The target is a bacterial protein containing a YCII-related domain. The site is a mostly helical surface with adjoining loops, mixing charged and nonpolar side chains.

Target sequence: MFVVSLNYKVPLTEIDQLQAAHIEWLKACYAEGVFVASGPKKPRTGGIIIAQCPREILDARLAADPFAKAGAADYEVTEFLARMAAAGLDAFKEA

Starting antibody Fv: VH: QVQLVQSGAEVKKPGASVKVSCKAFGYTSTPRAFHWVRQAPGQGLEWVGWIFFDDGSTNYAQKFQGRVTMTRDTSISTAYMELSRLRSDDTAVYYCARLLTFRGRKMIWGQGTMVTVSS VL: DIQMTQSPSSVSASVGDRVTIACRASESDEAVFNWYQQRPGKAPQLLIYYGKFLASGVPSRFSGSGSGTDFTLTINSLQPEDFATYYCQQGYFGSYTFGGGTKLEIK

This is the structural model for those sequences.
């Protein structure tokens, strides 16, 4: 599994202009099964994406993000093995 | 584990509408699209569209734009596909499907719903 | 929508044979390319995702390859359970299209 940390490089007014396109990209990635969860950071300095796919596919999807295409965010990718999960989240084990 | 159970077979006349249900059992807490796929007798698979269960947003194949409506009821974990202005070439088995992405990939399919359109 | 050309439409083969099935997409889509197996009267089962990765529980005699618009499914050393219909599928910006199918029959 991967944790993707997005960090905004531009003012939130520019992020807000790209937000609709970014959400459509997220939904396509959820429909494909690449993304498991995502949301804004608190405070709103970026976002987090949780992904289950090969690293090669993740890299291609992140490059297609409207934020990436506009140079509006940087991405930090961490891979981890989900060895343990809460009850009802067994789907995340052995990722 | 996730299971998908669809509504029973339907016989319709041309011009009518049909609404097929797909109830999900098991893991439902993650944002996931429910895909709809149909197969006419002796023919290939045809993707109809998907519905994003959390907010009800949809994406339809161009062929079905204006005739298909996908909805959901989150309180009973059920997705619906309605096809209007039925014609004989809409006769098919209609499947719902959901992708699972752990331990590799697996697609979970409903049992299929036969819709027969005949005069 | 993506247009898919799958060939051959049918193939006859014997147990132990090697079979190759081809798909061509009308557009280059780097994102999603899948192969499905469907036995008569059953729902489809995912075999290959992203052109080359085996789905859960799929035997290693199945393999996928290709890039751009041209993809192949290869079945090495056919087994009796492999006689089924095979479909390719490609996705583009959240929309999906199946190939026409290839029926694999016992010779």
């Amino acid at each position: 599994m991967f944790v993707v940390s997005l960090n905004y490089k531009v003012p939130l007014t520019e992020i807000d202009q790209l937000q609709a396109a970014h959400i459509e990209w997220l939904k396509a990635c959820y429909a494909e099964g690449v993304f498991v969860a995502s949301g804004p950071k608190k405070p709103r300095t970026g976002g987090i994406i949780i992904a289950q796919c090969p690293r090669e596919i993740l890299d291609a999807r992140l490059a297609a993000d409207p934020f990436a295409k506009a140079g509006a965010a940087d991405y930090e990718v961490t891979e981890f093995l989900a060895r343990m999960a809460a009850a009802g989240l067994d789907a995340f084990k052995e990722a | 584990q996730v299971q998908l159970v669809q509504s029973g077979a339907e016989v319709k006349k041309p011009g009518a509408s049909v609404k097929v249900s797909c109830k999900a059992f098991g893991y439902t807490s993650t944002p996931r699209a429910f895909h709809w796929v149909r197969q006419a007798p002796g023919q290939g698979l045809e993707w109809v569209g998907w519905i994003f269960f959390d907010d009800g947003s949809t994406n339809y194949a161009q062929k079905f734009q204006g005739r298909v409506t996908m909805t959901r009821d989150t309180s009973i974990s059920t997705a619906y596909m309605e096809l209007s202005r039925l014609r004989s070439d809409d006769t098919a088995v209609y499947y719902c499907a959901r992708l699972l992405t752990f331990r590799g990939r697996k697609m979970i399919w409903g049992q299929g719903t036969m819709v027969t359109v005949s005069s | 929508d993506i247009q898919m050309t799958q060939s051959p439409s049918s193939v006859s083969a014997s147990v132990g044979d090697r079979v190759t099935i081809a798909c061509r997409a009308s557009e280059s889509d780097e994102a999603v390319f899948n192969w499905y197996q469907q036995r008569p009267g059953k729902a489809p089962q995912l075999l290959i995702y992203y052109g080359k990765f085996l789905a859960s529980g799929v035997p290693s005699r199945f393999s996928g390859s290709g890039s751009g618009t041209d993809f192949t499914l290869t079945i090495n050393s056919l087994q009796p359970e492999d006689f089924a219909t095979y479909y390719c599928q490609q996705g583009y910006f959240g929309s999906y299209t199946f190939g026409g199918g290839t029926k694999l029959e016992i010779k």

The structures and binding effects in this ranked series of variants come from a model, and experiments might show something different. Binder residues are marked HC (heavy chain) or LC (light chain) and numbered sequentially along each chain; unmarked residues belong to the target. Each round mutates the incumbent, the best design so far.

## Round 1

Problem: What happens with glycine in place of LC Glu30 and leucine in place of LC Phe93?

Solution: The pair is predicted to be helpful and is carried forward. Both old residues only graze the target. In a shifted pose, the LC Gly30 backbone hydrogen-bonds to Arg61, while LC Leu93 meets Ala64 and bonds to Glu32 through its backbone. HC Arg105 replaces HC Thr101 at Gly33 and Gln52. Neither mutation can be credited alone.

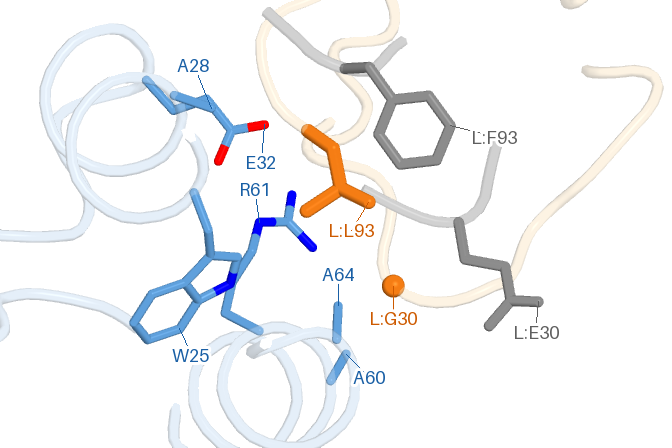
Glycine in place of LC Glu30 and leucine in place of LC Phe93 (old gray, new orange), with target Glu32, Arg61 and Ala64 in blue. Here and below, any dashes link polar atoms that lie close in one sampled model; a bond that most other predictions lack is treated as absent in the text.

## Round 2

Problem: How does isoleucine in place of LC Val32 fare?

Solution: The predicted effect is positive, giving a new incumbent. Valine scarcely reaches the target from CDR-L1, whereas isoleucine rests against Glu32 and Ile57. Its extra carbon probably fills a small gap.

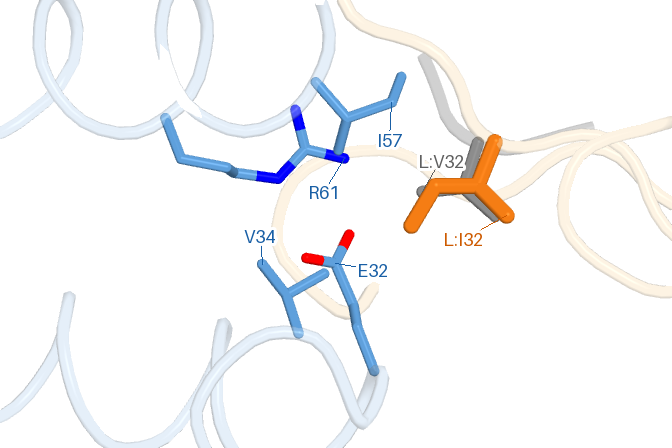
Isoleucine in place of LC Val32, with target Glu32 and Ile57.

## Round 3

Problem: What about lysine in place of HC Phe102, in CDR-H3?

Solution: It is predicted to be harmless, and the incumbent stays. The ring lies against Asp90, while lysine only brushes Ala91, suggesting that the aromatic contact contributes little.

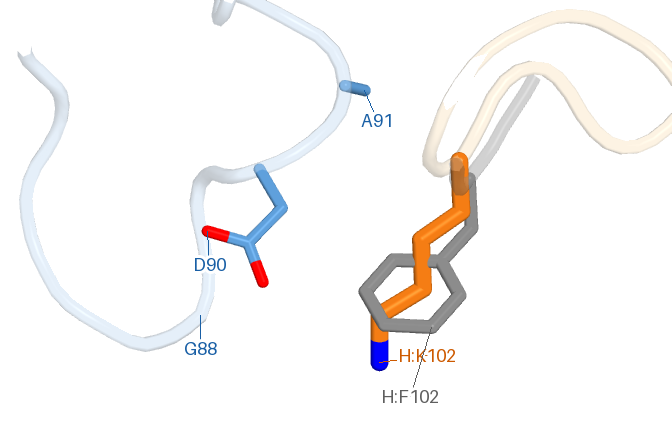
Lysine in place of HC Phe102, with target Asp90 and Ala91.

## Round 4

Problem: What does alanine in place of LC Tyr50 do?

Solution: This CDR-L2 mutation is predicted to be harmful and is dropped. Tyrosine covers Val34, Cys53 and Pro54 and hydrogen-bonds to the Gln52 backbone. Alanine reaches only Ile57, and its methyl group probably cannot replace a broad ring with a polar tip.

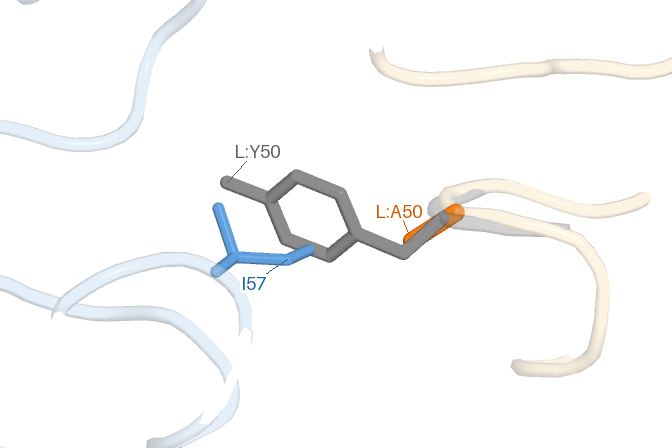
Alanine in place of LC Tyr50, with target Ile57 and the old binder overlaid on the new pose.

## Round 5

Problem: How does serine in place of HC His35 compare?

Solution: The predicted effect is neutral, so histidine stays. It skims Ala31 from CDR-H1, and serine makes no lasting contact, so there seems little to lose.

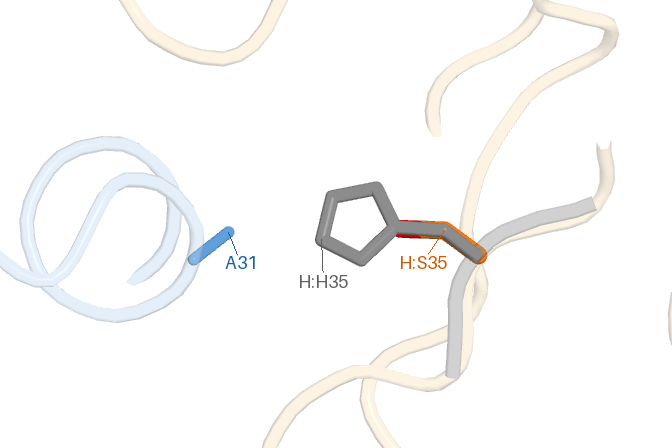
Serine in place of HC His35, with target Ala31.

## Round 6

Problem: What follows from leucine in place of HC Phe102?

Solution: The mutation is predicted to be harmless and is not kept. Packing moves from Asp90 to Ala91, and HC Arg32 gains contact with Tyr30. As with lysine, the position appears tolerant.

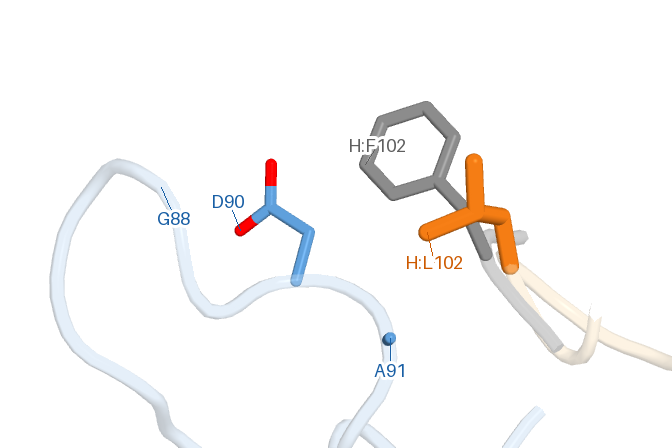
Leucine in place of HC Phe102, with target Asp90 and Ala91.

## Round 7

Problem: What about glutamate in place of HC Arg105 with histidine in place of LC Tyr96?

Solution: Together their predicted effect is neutral, and the incumbent stands. HC Arg105 bonds to the backbones of Glu32, Gly33 and Gln52, while LC Tyr96 grazes Ala31 and Glu32. Neither replacement holds a contact. New packing of HC Phe102 against Val36 and Phe92 may compensate, but the contacts do not clearly explain this tolerance.

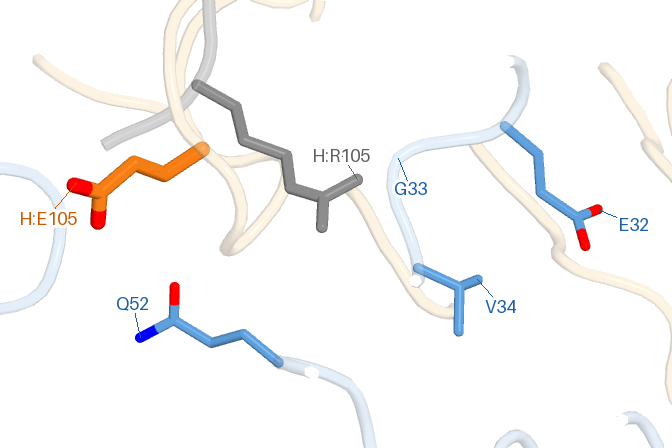
Glutamate in place of HC Arg105, with target Glu32, Gly33 and Gln52.

## Round 8

Problem: How does leucine in place of HC Trp50 fare?

Solution: It is predicted to be very harmful and is discarded. This CDR-H2 tryptophan spans Lys27 and Ala31, whereas leucine finds no stable contact, and neighbouring HC Phe52 slips from Tyr30 to Ala31. The large ring probably seats the loop against the helix.

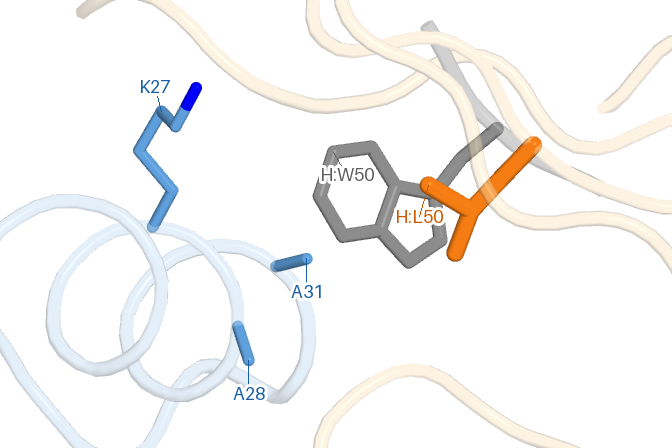
Leucine in place of HC Trp50, with target Lys27 and Ala31.

## Round 9

Problem: What does tryptophan in place of LC Phe53 do?

Solution: The predicted effect is neutral, leaving the incumbent unchanged. Either ring merely brushes Pro54 from CDR-L2, so added bulk apparently goes unused.

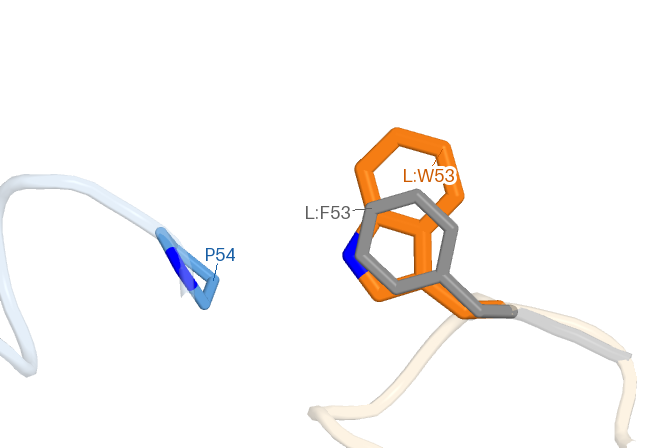
Tryptophan in place of LC Phe53, with target Pro54.

## Round 10

Problem: What happens with glutamine in place of LC Gly30?

Solution: The predicted effect is negative, so glycine remains. Glutamine keeps the backbone bond to Arg61 and adds packing against Ala60, but LC Ile32 loses Ile57. Glycine may allow a loop shape that positions this neighbour better.

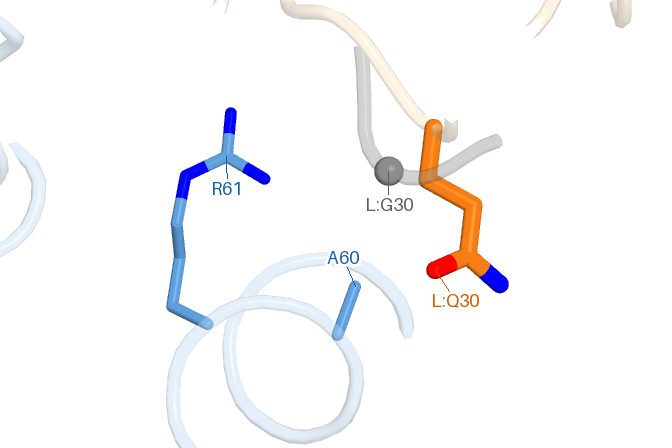
Glutamine in place of LC Gly30, with target Ala60 and Arg61.

## Round 11

Problem: How does asparagine in place of LC Gly91 compare?

Solution: It is predicted to be helpful and joins the incumbent. Glycine hardly meets Glu32 or Arg61, whereas asparagine lies against Glu32 and hydrogen-bonds to it. The LC Tyr92 backbone also gains a bond to Glu32. Surrounding this acidic residue with CDR-L3 donors plausibly outweighs the lost salt bridge between HC Arg103 and Asp90.

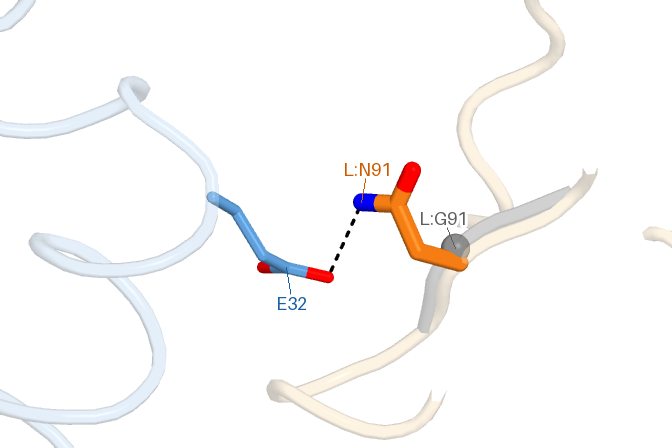
Asparagine in place of LC Gly91, with target Glu32.

## Round 12

Problem: What follows from isoleucine in place of LC Asp29 and asparagine in place of LC Ile32?

Solution: The predicted effect is strongly negative, and both are dropped. Beforehand, LC Asp29 has no lasting contact and LC Ile32 rests against Glu32 and Ile57. The variant cannot be placed reliably, so its contacts are unknown. Lost nonpolar packing or an altered CDR-L1 shape could be responsible.

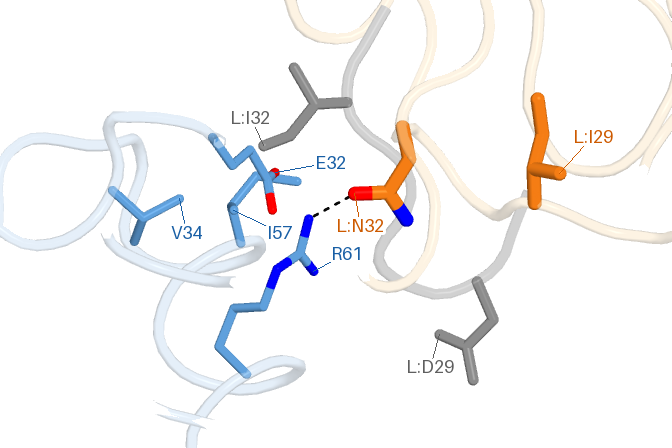
Isoleucine in place of LC Asp29 and asparagine in place of LC Ile32, with target Glu32 and Ile57.

## Round 13

Problem: What about tryptophan in place of LC Tyr50?

Solution: It is predicted to be harmful, so tyrosine stays. Tryptophan still covers Cys53, Pro54 and Ile57 and leans on Gln52, but both this position and HC Arg105 lose their bonds to the Gln52 backbone. Aromatic bulk alone seems insufficient.

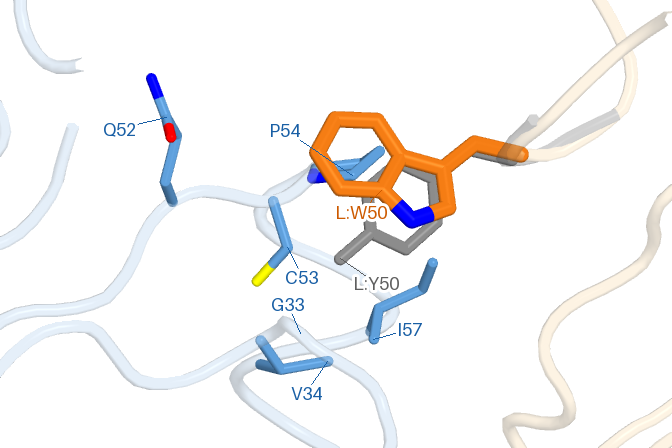
Tryptophan in place of LC Tyr50, with target Gln52, Cys53, Pro54 and Ile57.

## Round 14

Problem: How do methionine in place of LC Ile32 and serine in place of LC Asn91 fare?

Solution: Their joint predicted effect is negative, and neither is kept. Methionine retains Glu32 but loses Ile57, while serine preserves asparagine's bonding and packing with Glu32. Bonds from LC Gly94 to Glu32 and from HC Arg105 to Gln52 disappear. These losses may matter, but the mutations' shares cannot be separated.

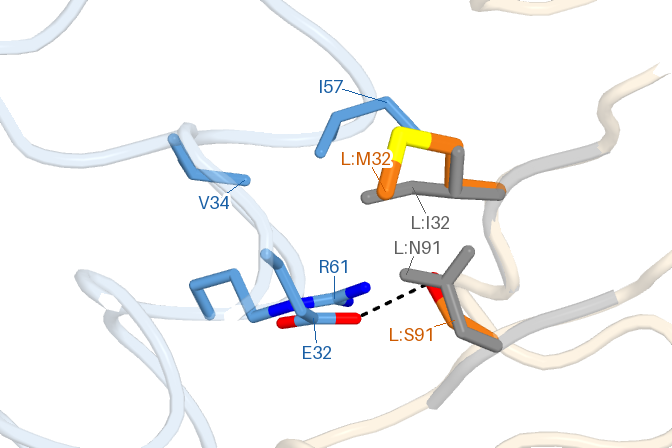
Methionine in place of LC Ile32 and serine in place of LC Asn91, with target Glu32 and Ile57.

## Round 15

Problem: What does lysine in place of LC Asn91 do?

Solution: It is predicted to be harmless, and asparagine remains. Lysine also lies against Glu32, bonding to its backbone. LC Tyr92 and HC Arg105 lose their bonds to Glu32, while LC Leu93 gains packing against Arg61, apparently an even trade.

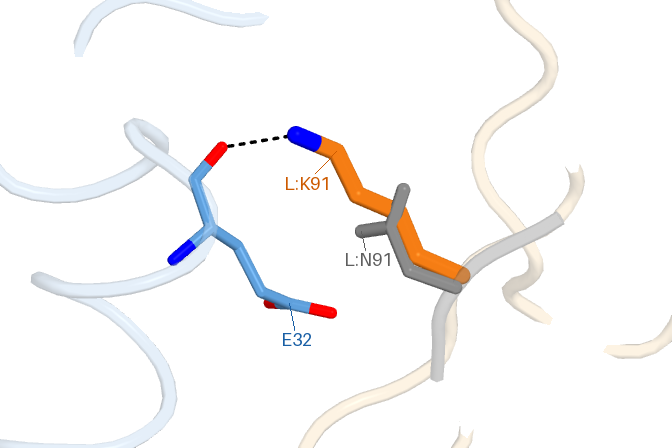
Lysine in place of LC Asn91, with target Glu32.

## Round 16

Problem: What happens with serine in place of HC Phe52 and tyrosine in place of LC Leu93?

Solution: The pair is predicted to be harmful and is set aside. Serine keeps phenylalanine's contact with Lys27 but loses Tyr30. Tyrosine retains leucine's contacts and adds Ala60 and Arg61, while LC Tyr50 loses Ile57. The lost packing may outweigh the gains, though either mutation could be responsible.

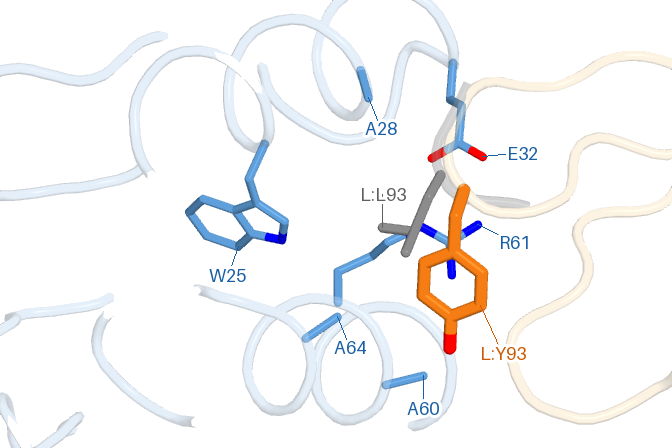
Tyrosine in place of LC Leu93, with target Glu32, Ala60, Arg61 and Ala64.

## Round 17

Problem: How does tyrosine in place of LC Asn91 compare?

Solution: The predicted effect is strongly negative, and the incumbent holds. Tyrosine touches Glu32 without asparagine's hydrogen bond, and the LC Tyr92 backbone bond also goes. Lysine loses that neighbouring bond harmlessly, so the likelier cause is a rigid, bulky ring that makes no bond of its own.

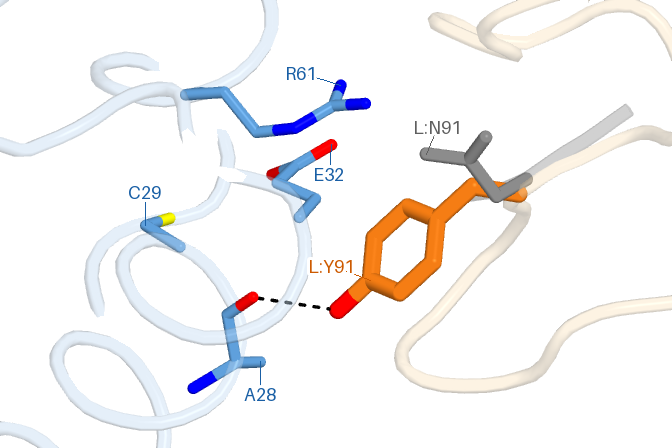
Tyrosine in place of LC Asn91, with target Glu32 and Arg61.

## The resulting design

The overall best comes from round 11 and is predicted to be far better than the start. It carries LC Gly30, LC Ile32, LC Asn91 and LC Leu93, with the HC unchanged.

Final sequence: VH: QVQLVQSGAEVKKPGASVKVSCKAFGYTSTPRAFHWVRQAPGQGLEWVGWIFFDDGSTNYAQKFQGRVTMTRDTSISTAYMELSRLRSDDTAVYYCARLLTFRGRKMIWGQGTMVTVSS VL: DIQMTQSPSSVSASVGDRVTIACRASESDGAIFNWYQQRPGKAPQLLIYYGKFLASGVPSRFSGSGSGTDFTLTINSLQPEDFATYYCQQNYLGSYTFGGGTKLEIK

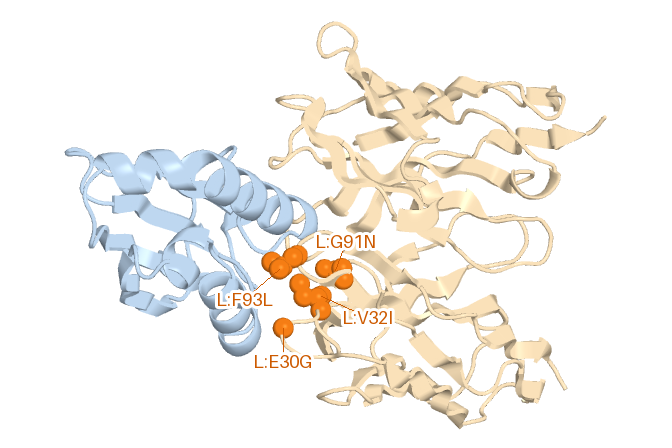
The final complex, with the target pale blue, the binder pale orange and side chains that differ from the start as orange spheres.

## What does this target want from a binder?

The predictions favor hydrogen-bond donors around Glu32, supplied by the backbone of LC residues 92 to 94 and a side chain at LC 91, where asparagine and lysine do about equally well. Nearby, they favor branched, nonpolar LC Ile32 against Ile57, flexible LC Gly30 beside Arg61, and LC Tyr50, which combines ring packing with a bond to the Gln52 backbone.

Along the helix from Lys27 to Ala31, they favor the broad ring of HC Trp50. HC Phe52 packs alongside it, while HC Asp55 and HC Ser57 make polar contacts with Lys27, though none of these neighbours is tested alone. HC 35, HC 102 and LC 53 tolerate the replacements tried without gain.

The predictions argue against shrinking either chain's position 50 ring, and against tryptophan at LC 50, glutamine at LC 30 or tyrosine at LC 91. Asparagine and methionine at LC 32 also look unfavorable, although that evidence comes only from paired mutations.